A minibinder for a DUF721 domain-containing protein

We start with an 83-residue minibinder of three helices, which rests mainly its second and third helices against a DUF721 domain-containing protein from Burkholderiales.

Here is the target: MRRPDAPPAPKTGGPAVPDPTPISQALAQHQGLARLGLLMQESQRRMALVAPALPGAMTRFVKPGPIDEDGWTLLAANAAVAAKLRQLQPRLEARLQEQGLQPSRVRIKVQQG

And here is the starting design: SERERLVRKARRAYRFARRVYRREGFASARELMMELREIHRRAKRGEISPRYLERFLAFAVRRLAFLLGLTEAEAERELAKIQ

Co-folded model of the target and the binder:
Amino acid sequence: MRRPDAPPAPKTGGPAVPDPTPISQALAQHQGLARLGLLMQESQRRMALVAPALPGAMTRFVKPGPIDEDGWTLLAANAAVAAKLRQLQPRLEARLQEQGLQPSRVRIKVQQG
Amino acid sequence: SERERLVRKARRAYRFARRVYRREGFASARELMMELREIHRRAKRGEISPRYLERFLAFAVRRLAFLLGLTEAEAERELAKIQ
């Protein structure tokens, strides 16, 4: 930003400024959309941290889901995968705790569809 | 018109996010639902350019896909079923 007496960048008036706005700037203006994008990144990071604790064949049937105050959700492709994930749940939670990640609770849901 | 199509898509996306929130209870779905409600309202009033709306909706669909463990293509198909 220039000295105080320098004119700021011109501000164009009009309805919903015709969009030269970069998509990253648009995301910053929408808190819910931006926050969820950051949570998607953290969820993927958590998946990478816990993947070694999963049987190798299982990982393609498990997707990282959202993080909220109730914990981190893992989405299982079907009920059988979900049941196996529930057996592993304490181990997955321990790995998150070891990395200092909060919330460390893991929730398991079956994908809808 | 393209604007009318995108306004209808915004309504569907709002309703999709609302359904995800009702079924799953994810706080992030509630936040997305609230943003989509406001975007749809503004789009109906002509306050949002079609290009901006289209890009916003692409990001919103990606987030909805994530919340449900769907691909973006699968999420688009589910969205098309919503009135």

Every structure and binding outcome here comes from prediction, and none from measurement.

The binder's third helix lays F56, F59, R63 and F66 along a largely nonpolar, helical surface that includes target I23, L27, L33, L36 and M40. Its second helix meets target H30 and R35, while its first helix and the following loop reach target K109 on a strand. We make each mutant from the best design so far, which we call the template.

Our first mutant combines E24Q and F66I. In helix 1, E24 forms a salt bridge and a backbone hydrogen bond with target K109. In helix 3, F66 touches target L36, M40, S43, G65 and P66. Against the template, this mutant loses heavily on predicted affinity. It cannot be placed reliably on the target, and the pair alone doesn't tell us which replacement is responsible.

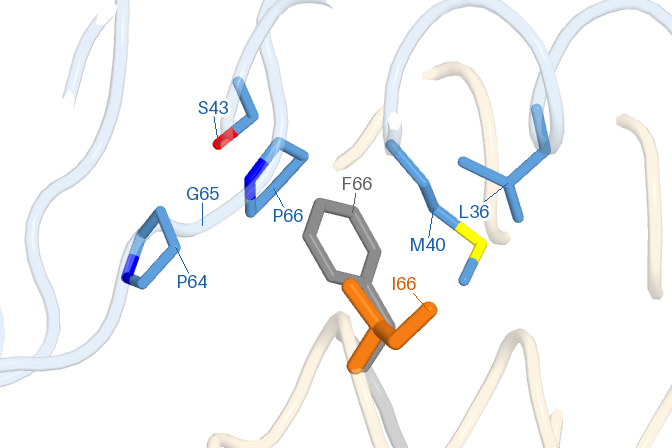
F66I, overlaid on the template's pose near target L36, M40 and P66, with the old side chain gray, the new one orange and target residues blue. Throughout, dashed lines are the polar contacts of just the one model drawn; the text counts only contacts that most of the models share.

Next we pair F26Q with Y52K. Loop residue F26 lies against target P66 and K109, while Y52 in helix 3 touches target D19 and A26 and hydrogen-bonds to H30. The prediction marks the pair as strongly affinity-reducing. No dependable pose emerges. Losing two aromatic rings may remove useful packing, though we can't separate their effects.

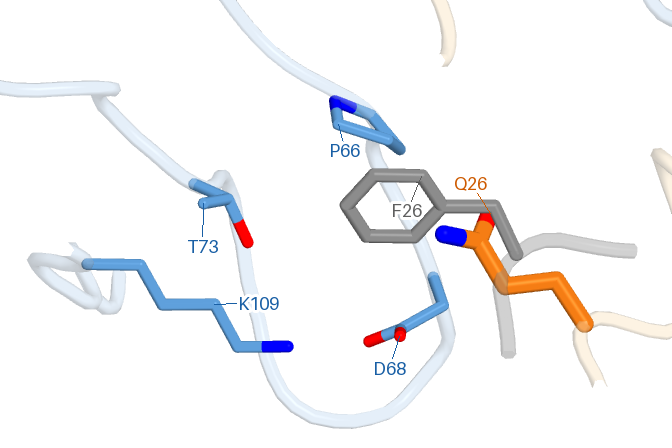
F26Q beside target P66, D68, T73 and K109.

Now take F56V with G69L. F56 contacts target H30 and L33, and G69, in the loop after helix 3, makes a backbone hydrogen bond to target Q111. This mutant is expected to lose to the template on binding. V56 only grazes target L33, and L69 meets target P66 and L75. The binder shifts, and its E24 loses the backbone bond to target K109. Either replacement could be the cause.

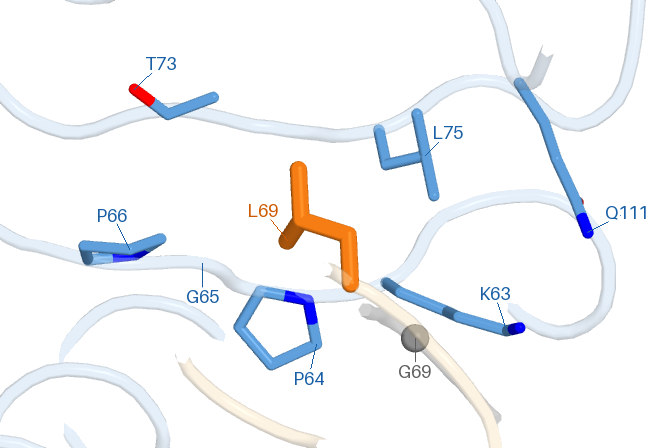
G69L among target P66, L75 and Q111.

G69D changes just that glycine, with its backbone bond to target Q111. In the model, this mutant binds much worse. The aspartate sits against target L75, and binder E24 loses its salt bridge. A charge beside leucine is plausibly costly, and the loop may also need glycine's small size and flexibility.

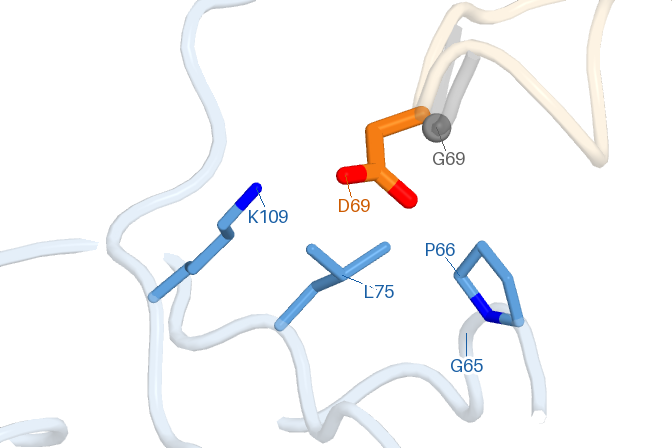
G69D near target P66, L75 and K109, with the old binder overlaid on the new pose.

With F56L, we replace the helix 3 ring that touches target H30 and L33. For predicted binding, this is highly beneficial, and the mutant becomes the template. Leucine keeps the contact with target H30, whose hydrogen bond to binder Y52 gives way to one with binder R42. A smaller nonpolar side chain may let the neighbors settle more comfortably around that histidine.

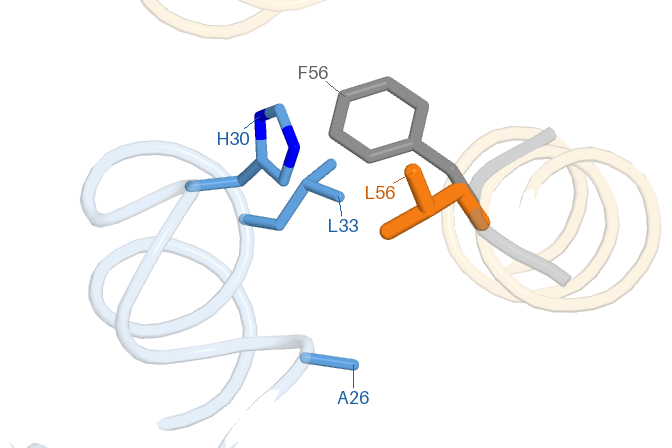
F56L beside target A26, H30 and L33.

Now we try F66I alone, where the ring spans target L36, M40, S43, G65 and P66. On computed affinity, it loses to the template by a wide margin. There is no trustworthy pose to inspect, but a shorter, beta-branched side chain probably can't fill the space between the target's helix and strand.

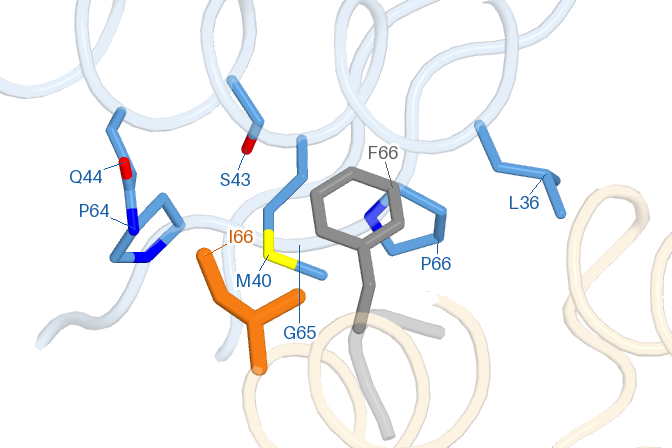
F66I with target L36, M40, S43 and P66.

E31D shortens a helix 2 glutamate that touches target G32 and forms a salt bridge with target R35. The computed verdict is affinity-neutral, so the template stays. Aspartate makes no lasting contact with the target, which suggests that this salt bridge contributes little.

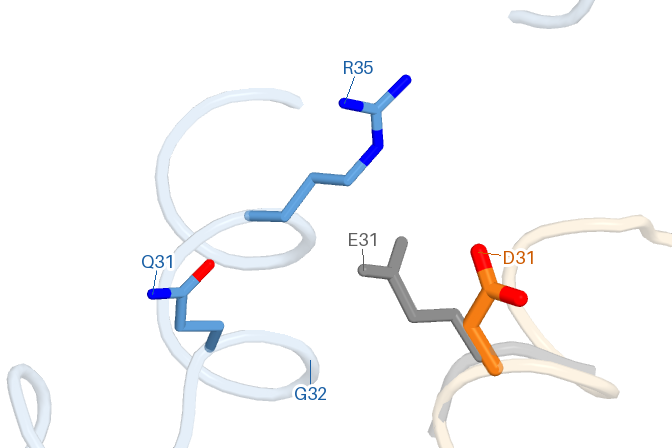
E31D near target Q31, G32 and R35.

F66M puts methionine in place of the ring that reaches from target L36 across to P66. This mutant is predicted to bind far worse. Methionine retains only target M40 and G65, and binder R55 and R63 lose contact with target I23 and L33, respectively. Being nonpolar seems insufficient here without the breadth of the ring.

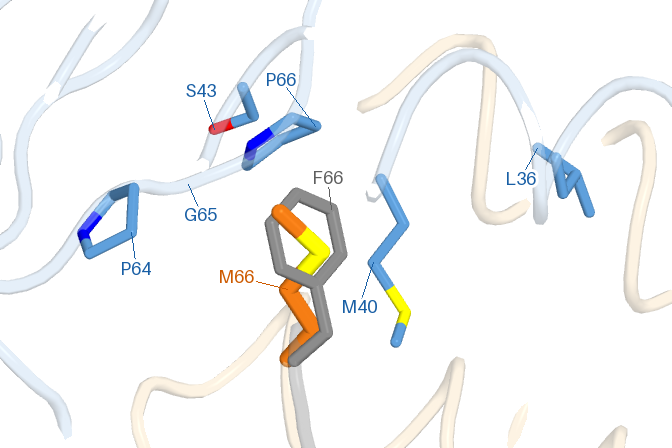
F66M with target L36, M40, G65 and P66.

Next come E54R and R62Q, both in helix 3. E54 has no regular partner on the target, and R62 just brushes target M40. For modelled binding, the pair is beneficial, and we carry both forward. Q62 now rests against that methionine, while R54 stays out of contact. Closer packing or the redistributed charge might help, but we can't credit either replacement alone.

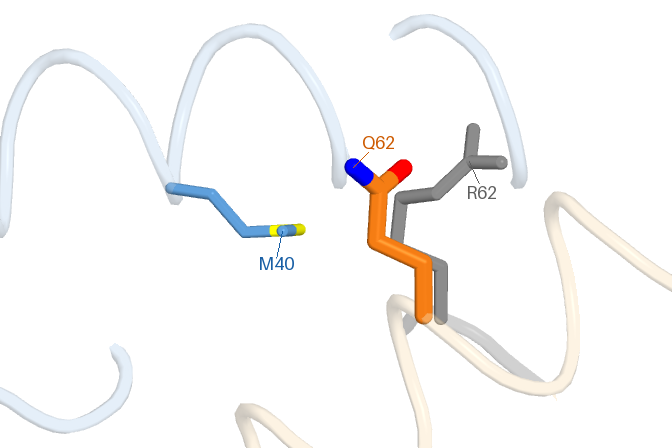
R62Q beside target M40.

I39Y enlarges a helix 2 residue that leans on target H30. Against the template, it loses on predicted affinity. Tyrosine hydrogen-bonds to the histidine and reaches target L33, but binder E35 and R42 both lose their hydrogen bonds to target H30. The ring seems to gain its contacts at its neighbors' expense.

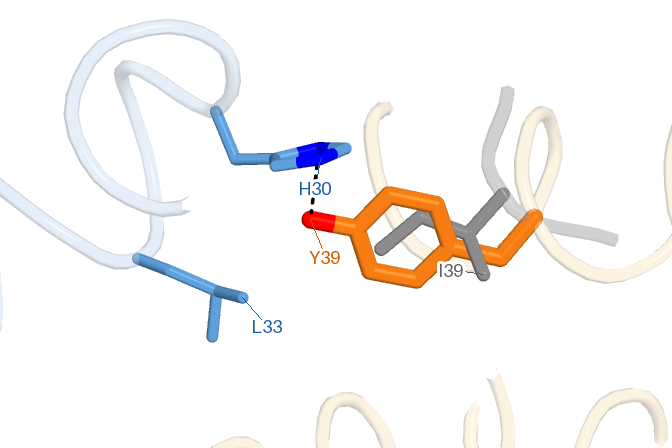
I39Y beside target H30 and L33.

E24Q, now by itself, removes the charge that pairs with target K109. We get a prediction of roughly unchanged affinity and keep the template. Glutamine preserves the backbone bond to that lysine and touches target Q112. So the salt bridge looks dispensable, and F66I is the likelier cause of our first mutant's result.

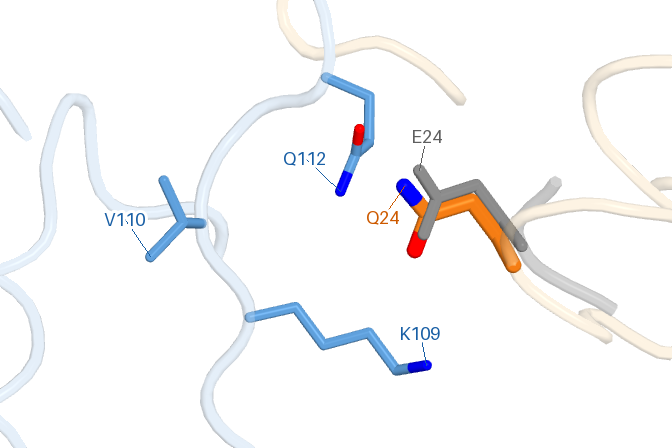
E24Q near target K109, V110 and Q112.

E31W puts a large ring where glutamate meets target G32 and R35. By prediction, it likely ties with the template on binding, and we leave it behind. Tryptophan covers target R35, L36 and L39, while binder Q62 loses target M40 and binder R42 loses its bond to target H30. The gains and losses may cancel.

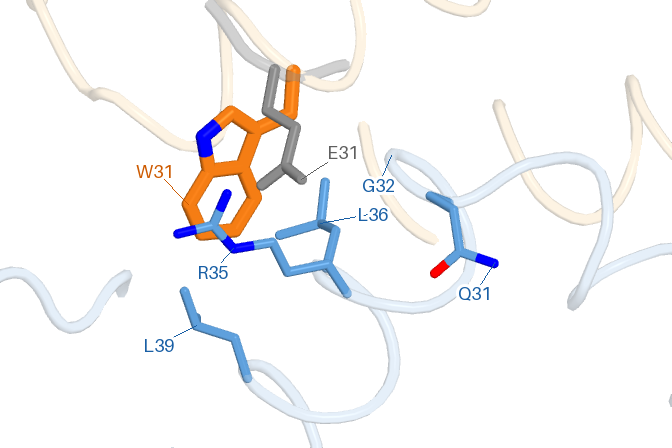
E31W with target R35, L36 and L39.

F66S puts a small polar group in place of the ring lying between target M40 and P66. The modelled mutant binds far worse. Serine only skims target P66 and K109, and the binder takes a different pose. That fits the idea that phenylalanine anchors this end of helix 3.

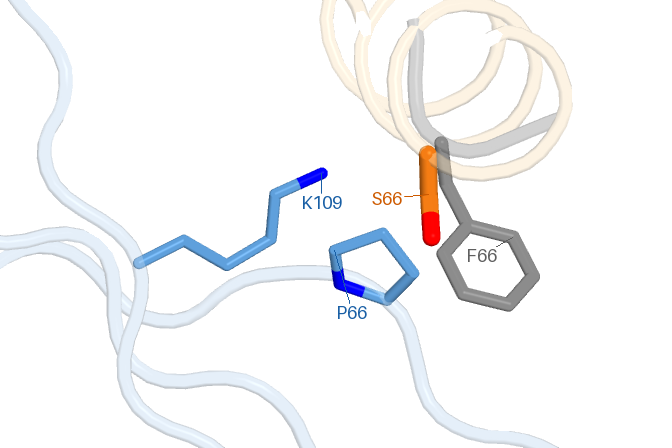
F66S near target P66 and K109, with the old binder overlaid on the new pose.

L56Q exchanges the leucine against target H30 for a polar side chain of similar size. For predicted binding, this is severely detrimental. Glutamine touches target L33 instead, the pose shifts, and target H30 loses its hydrogen bond from binder E35 and its contact with binder I39. An amide is probably hard to accommodate in this partly nonpolar spot.

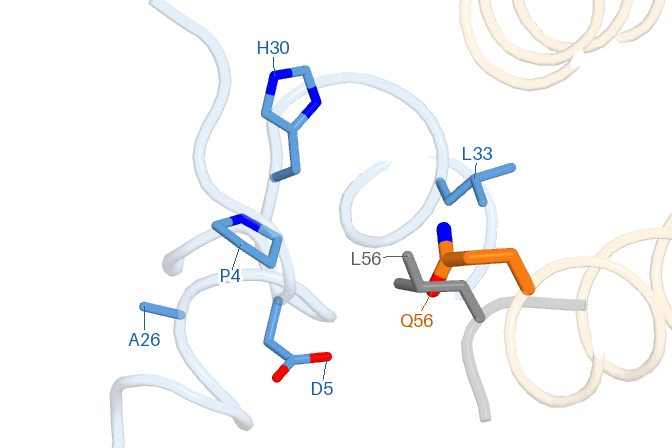
L56Q with target A26, H30 and L33.

R63F replaces a helix 3 arginine that lies along target L33, L36 and M40 and hydrogen-bonds to the backbone of that L33. It wins on computed affinity and becomes the template. Phenylalanine sits against target L36 and M40. The binder shifts, bringing its E35 and L56 onto target L33, while its E35 and R42 give up hydrogen bonds to target H30. This greasy patch plausibly suits a ring better than a charge.

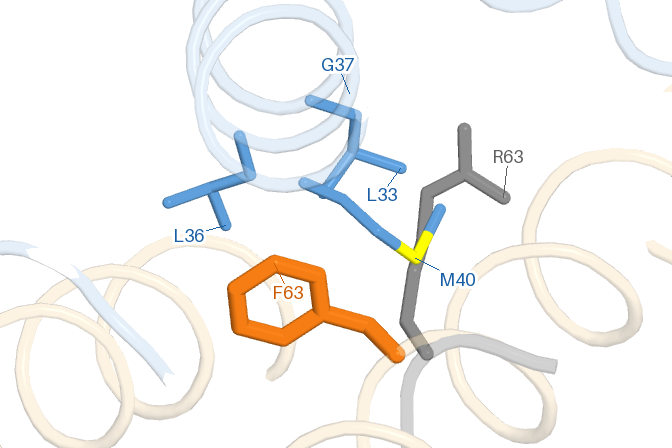
R63F among target L33, L36, G37 and M40.

R55E reverses the charge of a helix 3 residue touching target A26. The prediction reads as affinity-neutral, so we keep arginine. Glutamate touches target P22 instead, and charge appears to matter little at this edge of the interface.

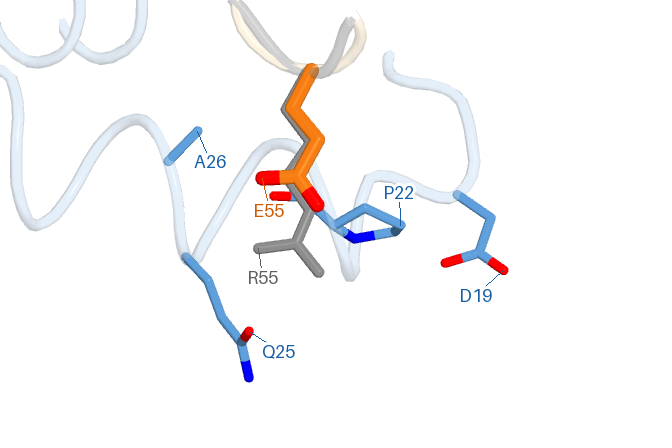
R55E near target D19, P22, Q25 and A26.

Now we combine I39L and L67F. I39 in helix 2 contacts target H30, and L67 in helix 3 contacts target P66. Against the template, the pair is expected to lose on binding. F67 still meets the proline, but binder L39 has no stable contact, and binder E35 also comes away from target H30. Looser packing around the histidine could explain this, although neither replacement is tested alone.

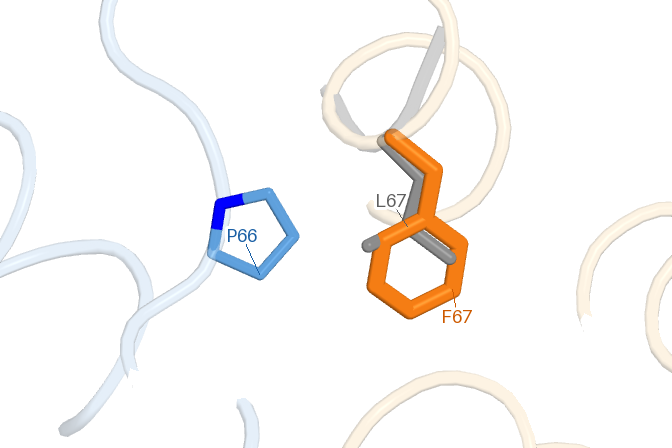
L67F beside target P66.

The best design overall carries E54R, F56L, R62Q and R63F. It ranks far above the start in predicted binding, and its interface is modelled with confidence.

Its sequence is: SERERLVRKARRAYRFARRVYRREGFASARELMMELREIHRRAKRGEISPRYLRRLLAFAVQFLAFLLGLTEAEAERELAKIQ

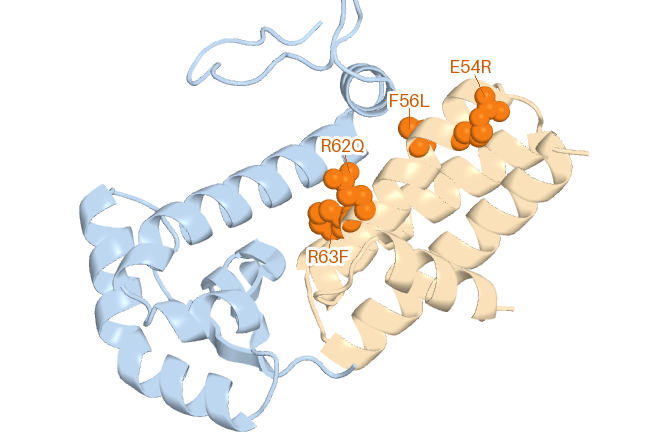
The final complex, with the target pale blue, the binder pale orange and the side chains that differ from the start as orange spheres.

So what does this target want from a binder? The predictions favor a nonpolar face on helix 3. Binder F66 bridges the target's helix and strand, and isoleucine, methionine and serine all fall far short there. Binder position 63 prefers phenylalanine to arginine against target L36 and M40, and binder position 56 prefers leucine to either phenylalanine or glutamine beside target H30 and L33. Binder F59 covers much of the same surface, though we never vary it. Binder R54 and Q62 are favored as a pair.

Around that face, the predictions favor keeping the binder's I39 against target H30 and its G69 next to the target's strands, and avoiding tyrosine at the first and aspartate at the second. Binder F26, Y52 and L67 are sensible to keep, although the evidence comes only from paired replacements. Binder positions 24, 31 and 55 tolerate the single replacements we try, so a close nonpolar fit appears to count for more in predicted binding than the salt bridges at the rim.